# Side-chain swaps in a nanobody against a cupin domain protein

The target is a cupin domain-containing protein from Pseudomonadota.

Target sequence: MSEPASTGSTSAPSAAASRTPGAKRAGPGEHLFELATVNHMLGGPDYSSANGSCVEGDRMIVALMRMPVGTGAEPHSHPNEQWIYLLEGACRATIAGKQLEAKAGSLLYIPADAVHAIKVTSDHDVVFFTVKDASHNLFGIKA

Starting nanobody, numbered sequentially along the chain: QVQLQESGGGLVQAGGSLRLSCAASGNTDILVQMGWYRQAPGKEREFVAAISTGGRTAYADSVKGRFTISRDNAKNTVYLQMNSLKPEDTAVYYCASANFEYWGQGTQVTVSS

In silico complex, binder last:
């Protein structure tokens, strides 16, 4: 487990660090990620209970997140366009002033800069996969 | 670069409490989100708790209501208060940066029935 010096010491001069602190940057030759082994982070540390794994490529940021029962994400926005696919549970989403009910199998679309909030409404956690464009990092701005 | 050192592990009876500490040294500016993980013999490492610099937390279901993660940014230290301990909490506990780049050496927690 403990290692001397960072394992990220490489000669790849053009690879950028992830723009999201804590995210795994997908580097040259990396095409398969076992998400539980790459990180575990709060997806919106200022406004959200969502926590899980995040990988960032050149143009897209993806994350698999869990949002505990009884919790959610406070109103926030970000320059990224965002898609959220629910794998488990149910939630109430408010997106650009509209309230929507989503459940496993639902896909939510969040336009760039739209203020949105989420509240878990199921009796168990929400699990979701999300994709953002990389015009900004993963973290939004609390409204 | 960054070194993480856990302490506070030991042997405790079921129902007891322990407080783990994780002291960070070196260039600690990179320690924005920190967490605790555990690994029992023959099992995969599992997430226990996470905390951001601003104090927002997340917990694994198995420890909610029993464990509390906290941090003292002035001391560059993250804590795990473990209450109502059970034999199934027996594991080596590690602190780590959220990107898994830096890990402590681990501290053994053993809960006897």
């Amino acid at each position: 487990m403990s290692e001397p010096a960072s394992t990220g010491s490489t000669s790849a001069p053009s690879a950028a660090a992830s723009r999201t602190p804590g995210a795994k940057r997908a580097g040259p030759g990396e095409h398969l990620f076992e998400l539980a082994t790459v990180n575990h982070m709060l997806g919106g540390p200022d406004y959200s209970s969502a926590n899980g794994s995040c990988v960032e490529g050149d143009r897209m940021i993806v994350a698999l997140m869990r949002m505990p029962v009884g919790t959610g994400a406070e109103p926030h926005s970000h320059p990224n366009e965002q898609w959220i696919y629910l794998l488990e549970g149910a939630c109430r989403a408010t997106i650009a002033g509209k309230q929507l009910e989503a459940k496993a199998g639902s896909l939510l679309y969040i336009p760039a800069d739209a203020v949105h909030a989420i509240k878990v409404t199921s009796d168990h956690d929400v699990v979701f996969f999300t994709v953002k464009d990389a015009s900004h990092n993963l973290f939004g701005i609390k409204a | 670069q960054v070194q993480l050192q856990e302490s506070g592990g030991g042997l405790v009876q079921a129902g007891g409490s322990l407080r783990l500490s994780c002291a960070a040294s070196g260039n600690t500016d990179i320690l924005v989100q920190m967490g605790w993980y555990r690994q029992a013999p023959g099992k995969e490492r599992e997430f226990v708790a996470a905390i951001s610099t601003g104090g927002r937390t997340a917990y694994a279901d198995s420890v909610k209501g029993r464990f509390t993660i906290s941090r003292d940014n002035a001391k560059n230290t993250v804590y795990l208060q473990m209450n109502s301990l059970k034999p199934e909490d027996t594991a080596v506990y590690y602190c780590a940066s959220a990107n898994f780049e830096y890990w402590g050496q681990g501290t053994q927690v053993t809960v006897s029935s």

Every structure and every verdict on binding here comes from computation, and none from experiment.

## 1. V32K and F100P

This variant comes out behind the starting design, our first baseline, in the prediction. The binder's Val32, in CDR1, has no stable partner, whereas its Phe100, in CDR3, lies against the target's Thr37, Val38, Asn39 and His40. With lysine and proline in their places, the model finds no reliable binding arrangement. Losing the ring is a plausible cause, but the new charge could also contribute.

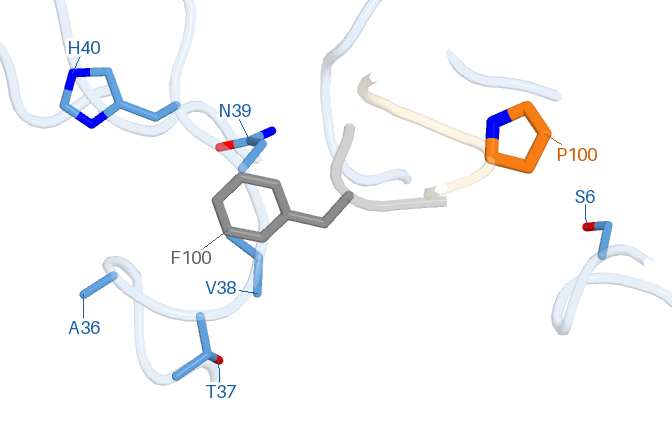
F100P overlaid on the baseline pose near target Thr37 to His40, with the old side chain gray, the new one orange and target residues blue. These views use one predicted model apiece and draw its polar contacts as dashes; only those that persist from model to model count as bonds in the text.

## 2. A98I

Predicted affinity falls. The binder's Ala98, in CDR3, forms a backbone-to-backbone hydrogen bond with target His40, and with isoleucine the complex can no longer be modelled with confidence. Isoleucine branches right beside the backbone, which may crowd that bond.

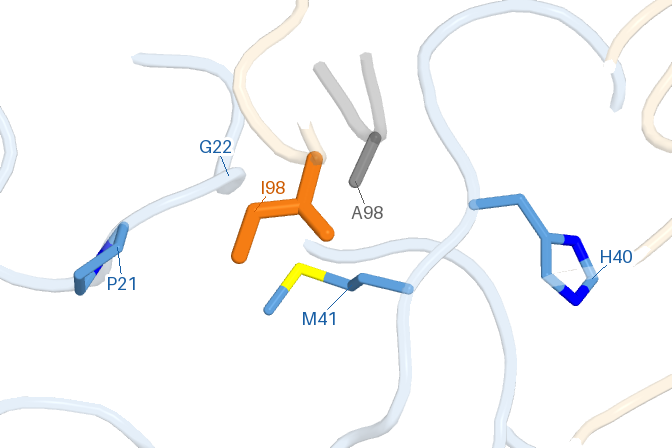
A98I beside target Pro21, Gly22, His40 and Met41.

## 3. T28P and F100G

The variant ranks about level with the baseline. Binder position 28, in CDR1, has no lasting target contact as threonine or proline. Gly100 gives up the ring's contacts and only grazes target Ser6, but the nanobody shifts and its framework Tyr37 gains a hydrogen bond to the backbone of target His40. That rearrangement may offset the loss. Neither swap is kept.

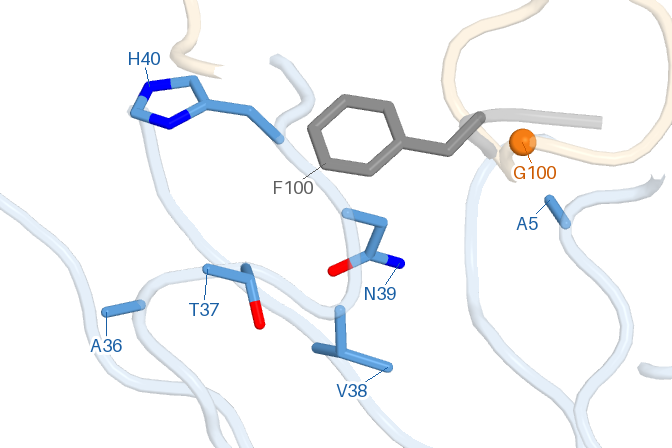
F100G with target Ala5 and Ala36 to His40.

## 4. V32I and A98F

Predicted affinity rises sharply, and this variant becomes the baseline. The binder's Ile32 reaches target Pro21, where valine had no steady contact. Phe98 keeps the backbone bond to target His40 and adds contacts with Pro21, Gly22 and Met41, while the binder's Arg56 picks up target Ser48.

Proline and methionine offer nonpolar surface, and glycine lets a flat ring approach the backbone closely. Covering this patch probably explains the gain, although the two swaps cannot be credited separately here.

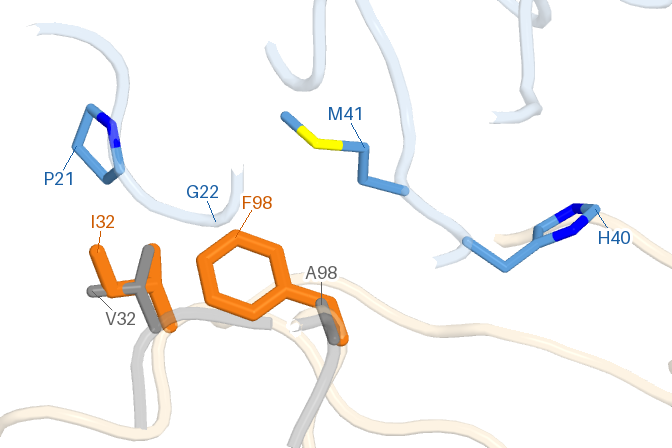
A98F and V32I around target Pro21, Gly22, His40 and Met41.

## 5. A58G

This variant is expected to be a much weaker binder. In CDR2, Ala58 rests against target Asn51, while glycine only brushes Asn51 and Leu42. New contacts from binder Phe47 to target Asn51 and from binder Arg56 to target Asp46 do not compensate. Removing the methyl group may leave a gap and loosen the backbone.

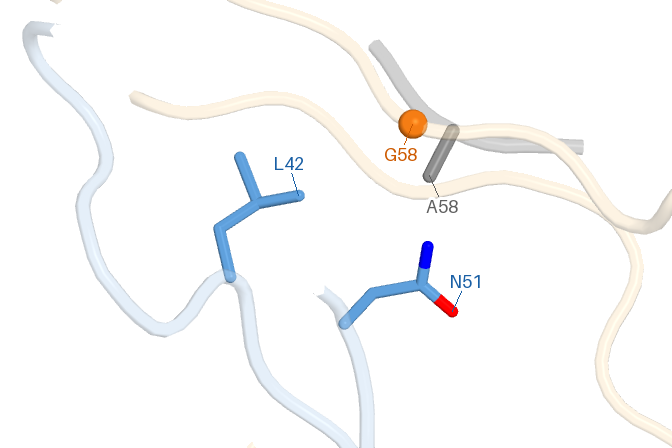
A58G next to target Leu42 and Asn51.

## 6. F100Q

The swap ranks far worse, and no dependable complex emerges. Because it is made alone, it shows that the binder's Phe100 matters in this baseline. A flexible, polar glutamine is probably a poor substitute for a rigid ring lying along target Thr37 to His40.

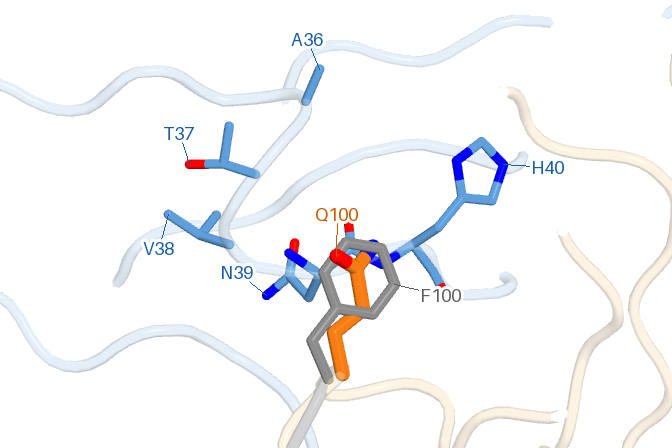
F100Q overlaid on the baseline pose beside target Ala36 to His40.

## 7. A58V and F100N

The pair comes out far behind in the prediction. The binder's contacts from Ala58 to target Asn51 and from Phe100 to target Thr37 through His40 give way to an uncertain placement. Asparagine resembles the glutamine just tried and could account for this alone, so we learn little about Val58.

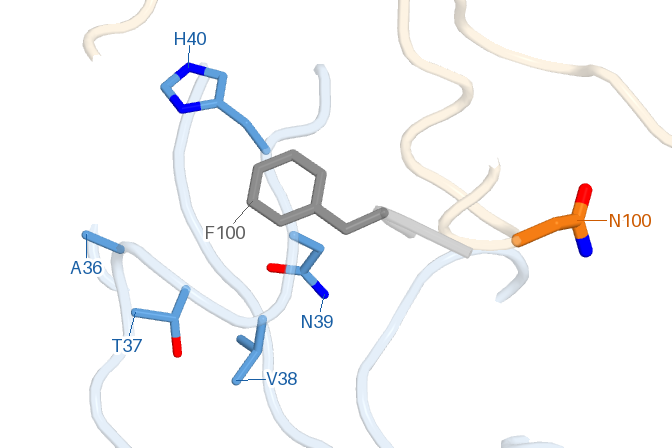
F100N overlaid on the baseline pose beside target Ala36 to His40.

## 8. I32V and F100R

Predicted affinity falls steeply, and the model cannot settle on a pose. Binder position 32 reverts to the valine that did not reach target Pro21, and a long, charged arginine replaces the ring at 100. The target stretch that Phe100 covers has no acidic side chain to pair with it, though either swap may contribute to the drop.

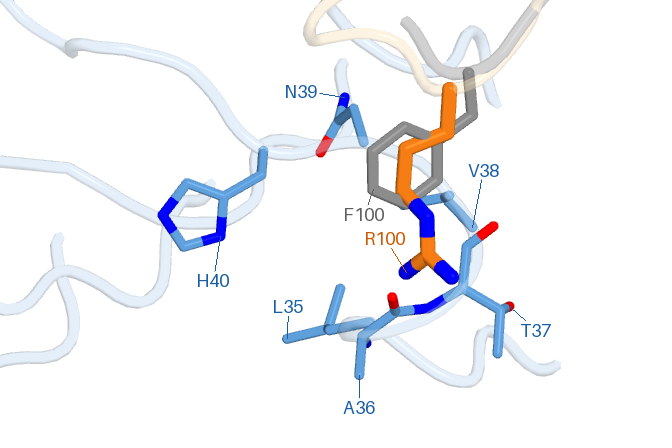
F100R overlaid on the baseline pose beside target Leu35 to His40.

## 9. T57H and A58V

This variant ranks better, and both swaps enter the baseline. The binder's Thr57 only skims target Leu42, and His57 has no consistent contact. Val58 keeps alanine's contact with target Asn51 and extends to Leu42 and Ser49. A slightly larger nonpolar group filling spare room is the likelier explanation, but an indirect effect of histidine cannot be excluded.

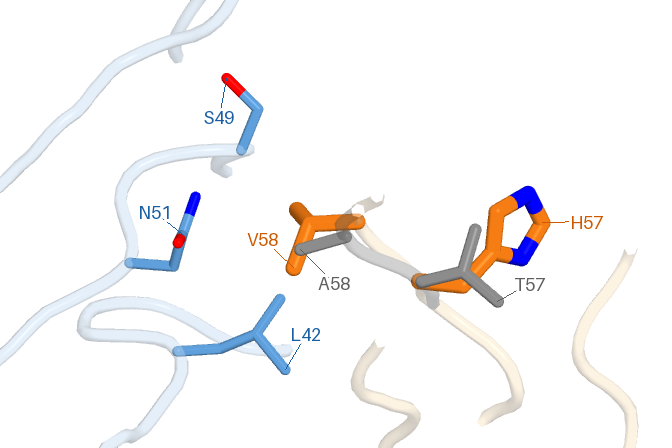
A58V and T57H near target Leu42, Ser49 and Asn51.

## 10. R56Y and F100Y

A much weaker binder is predicted, with no trustworthy pose. In the baseline, CDR2's Arg56 lies along target Pro45, Tyr47 and Ser48, hydrogen-bonds to the backbone of Pro45 and Asp46, and forms a salt bridge with Glu74. Tyrosine lacks both its positive charge and its multiple hydrogen-bond donors. The ring at binder position 100 changes too, so the cause is ambiguous.

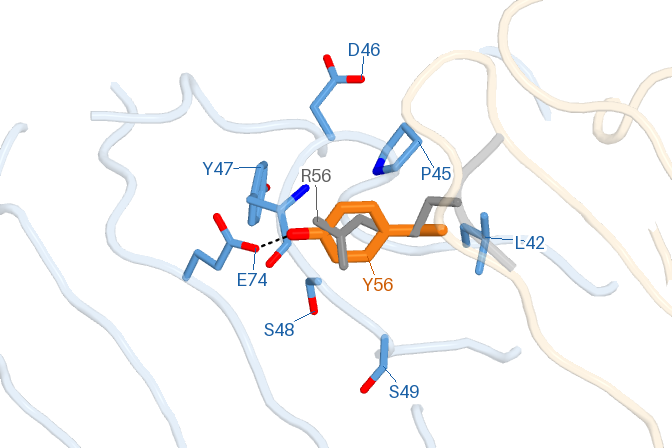
R56Y among target Leu42, Pro45 to Ser49 and Glu74.

## 11. F100Y

On its own, this swap also ranks far worse and leaves the placement unresolved. Tyrosine adds just a hydroxyl to the binder ring that meets target Thr37 to His40. That group may lack room or a hydrogen-bond partner, though the contacts do not say which. The previous result therefore cannot be pinned on R56Y.

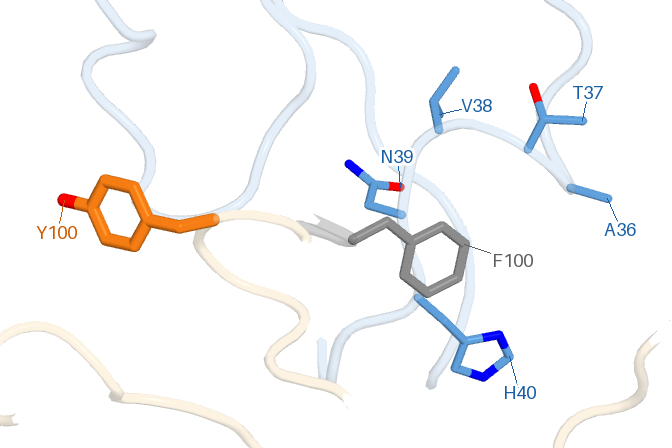
F100Y overlaid on the baseline pose beside target Ala36 to His40.

## 12. R56M and F98N

Predicted affinity falls a long way, and no convincing complex forms in the model. Methionine keeps much of the length of the binder's Arg56 but cannot make its salt bridge to target Glu74. Asparagine puts a small polar group where Phe98 covered target Pro21, Gly22 and Met41. Either loss could be responsible.

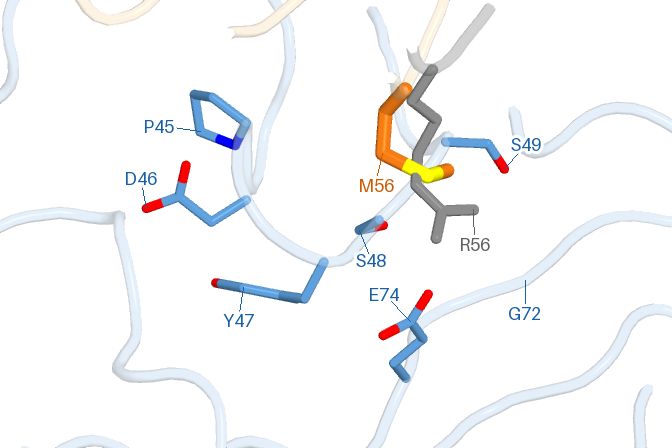
R56M among target Pro45 to Ser49, Gly72 and Glu74.

## 13. S52D and N99A

These swaps finish well behind in the prediction, without a reliable pose. The binder's Ser52, in CDR2, sits at the edge of target Leu42 and Pro45, and its Asn99, in CDR3, touches target Gly22. Aspartate brings charge to a nonpolar spot, while alanine removes an amide that may help shape the loop. Such light contacts do not clearly explain so large a drop.

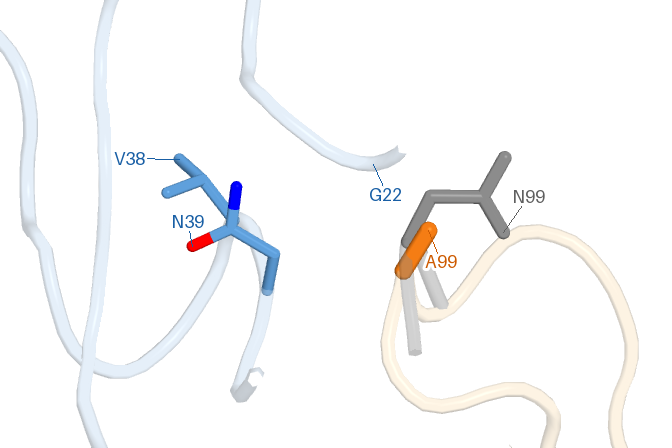
N99A overlaid on the baseline pose near target Gly22, Val38 and Asn39.

## 14. F98L

The variant ranks far worse, and its position on the target becomes uncertain. Leucine is still hydrophobic, so nonpolar character alone seems insufficient at binder position 98. Together with the isoleucine result, this suggests that target Pro21, Gly22 and Met41 suit a flat ring better than a branched chain.

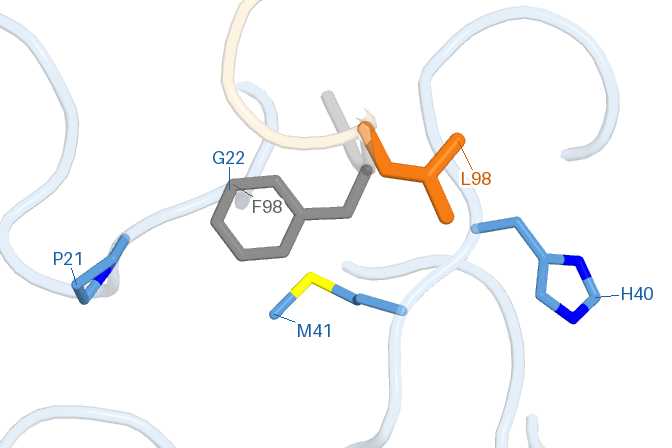
F98L overlaid on the baseline pose near target Pro21, Gly22, His40 and Met41.

## 15. A50V

This variant is expected to be a stronger binder and becomes the baseline. Ala50, in CDR2, makes no steady target contact, but valine reaches target Leu42, which the binder's Gln33 and Val58 also touch. The extra methyl groups probably help enclose that leucine and shield it from water.

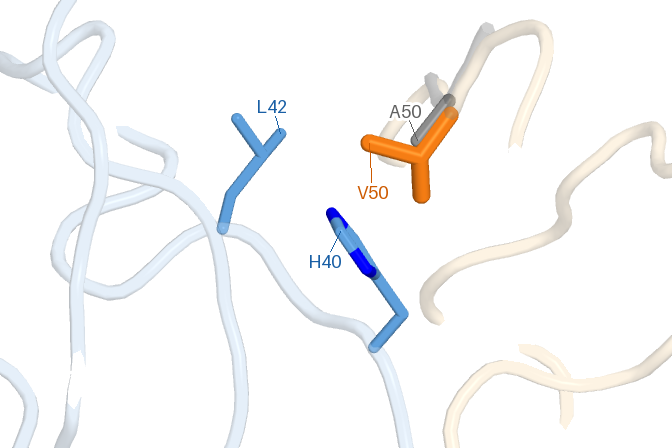
A50V beside target His40 and Leu42.

## 16. S52I and N99S

Predicted affinity drops sharply, with no well-defined pose. Isoleucine may be too bulky where the binder's Ser52 lightly meets target Leu42 and Pro45, and serine may not replace Asn99 against target Gly22. These two binder positions have again changed together, so we cannot tell which is sensitive.

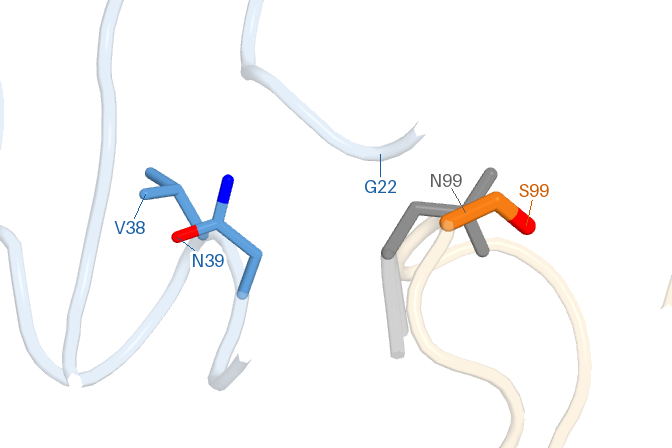
N99S overlaid on the baseline pose near target Gly22, Val38 and Asn39.

## 17. F98L with Val50 present

The swap again comes out far behind in the prediction, and the model cannot place the nanobody securely. The added contact at target Leu42 apparently does not make up for losing the binder's ring against target Pro21, Gly22 and Met41.

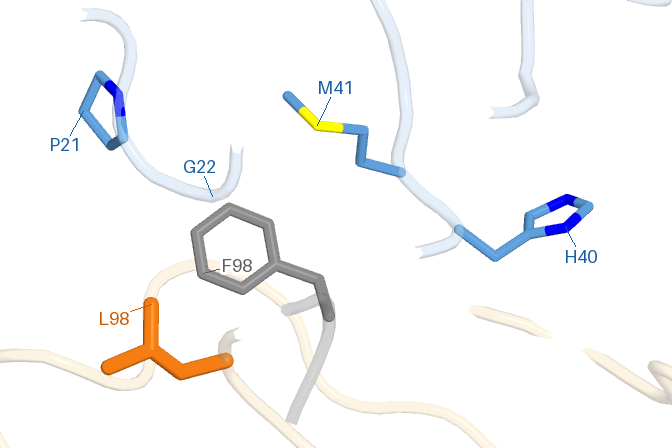
F98L overlaid on the baseline pose, with target Pro21, Gly22, His40 and Met41 drawn.

## 18. V58Y

The variant ranks far worse. The binder's Tyr58 retains target Leu42 and Ser49, reaches Pro68 and hydrogen-bonds to the Ser49 backbone. However, it loses Asn51, and the binder's Arg56 loses its contacts with target Leu42 and Ser48. The large ring probably disturbs the neighbouring fit, a reminder that a new hydrogen bond need not improve a design.

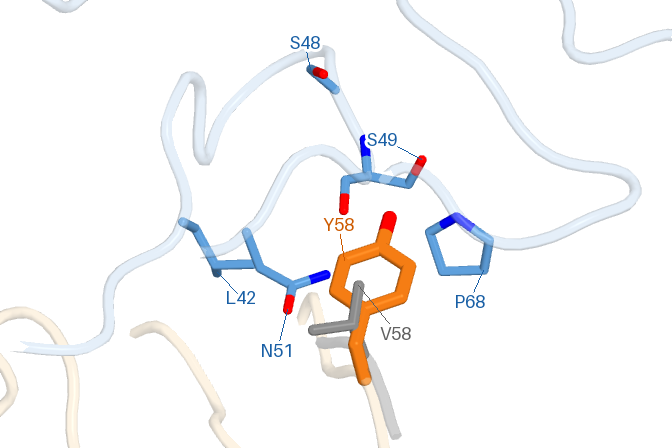
V58Y among target Leu42, Ser48, Ser49, Asn51 and Pro68.

## The final design and what the target favors

The best design is variant 15, which carries V32I, A50V, T57H, A58V and A98F. It ranks far better than the start, and its interface is predicted with confidence.

Final sequence: QVQLQESGGGLVQAGGSLRLSCAASGNTDILIQMGWYRQAPGKEREFVAVISTGGRHVYADSVKGRFTISRDNAKNTVYLQMNSLKPEDTAVYYCASFNFEYWGQGTQVTVSS

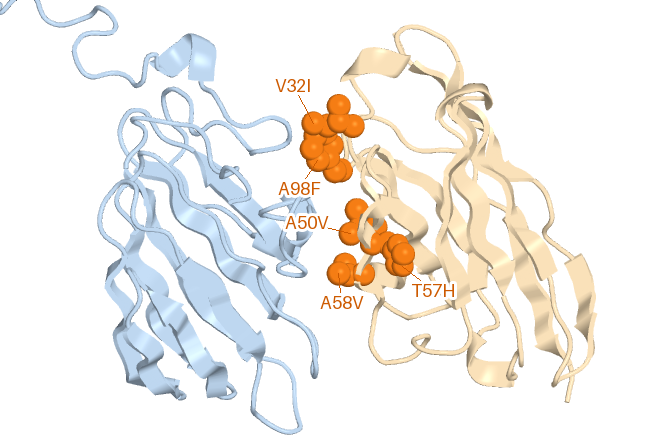
The whole final complex, with the target pale blue, the binder pale orange and the side chains that differ from the start as orange spheres.

The predictions favor phenylalanine at two CDR3 positions. Phe98 covers target Pro21, Gly22 and Met41 while its backbone bonds to His40, with binder Ile32 also meeting Pro21. Phe100 lies along target Thr37 to His40. Branched replacements at 98 and polar ones at 100, even tyrosine, are best avoided. Glycine at 100 breaks even only in an early, paired variant with a shifted pose.

Around target Leu42, the predictions favor compact nonpolar side chains: valine at binder positions 50 and 58, with glycine apparently too small at 58 and tyrosine too large. His57 comes along without a demonstrated role.

Binder Arg56, which links the backbone of target Pro45 and Asp46 with Glu74, looks worth keeping, as do Ser52 and Asn99, although none is ever changed alone. Binder Gln33 on target Met41 and Leu42, and framework Tyr37 and Phe47 on target His40, support the modelled interface but go untested. So do the like charges that remain close together, binder Asp61 near target Asp125 and binder Arg56 near target Lys142. Overall, the predictions favor keeping the rings and the arginine in place and filling nearby gaps with closely fitting nonpolar groups.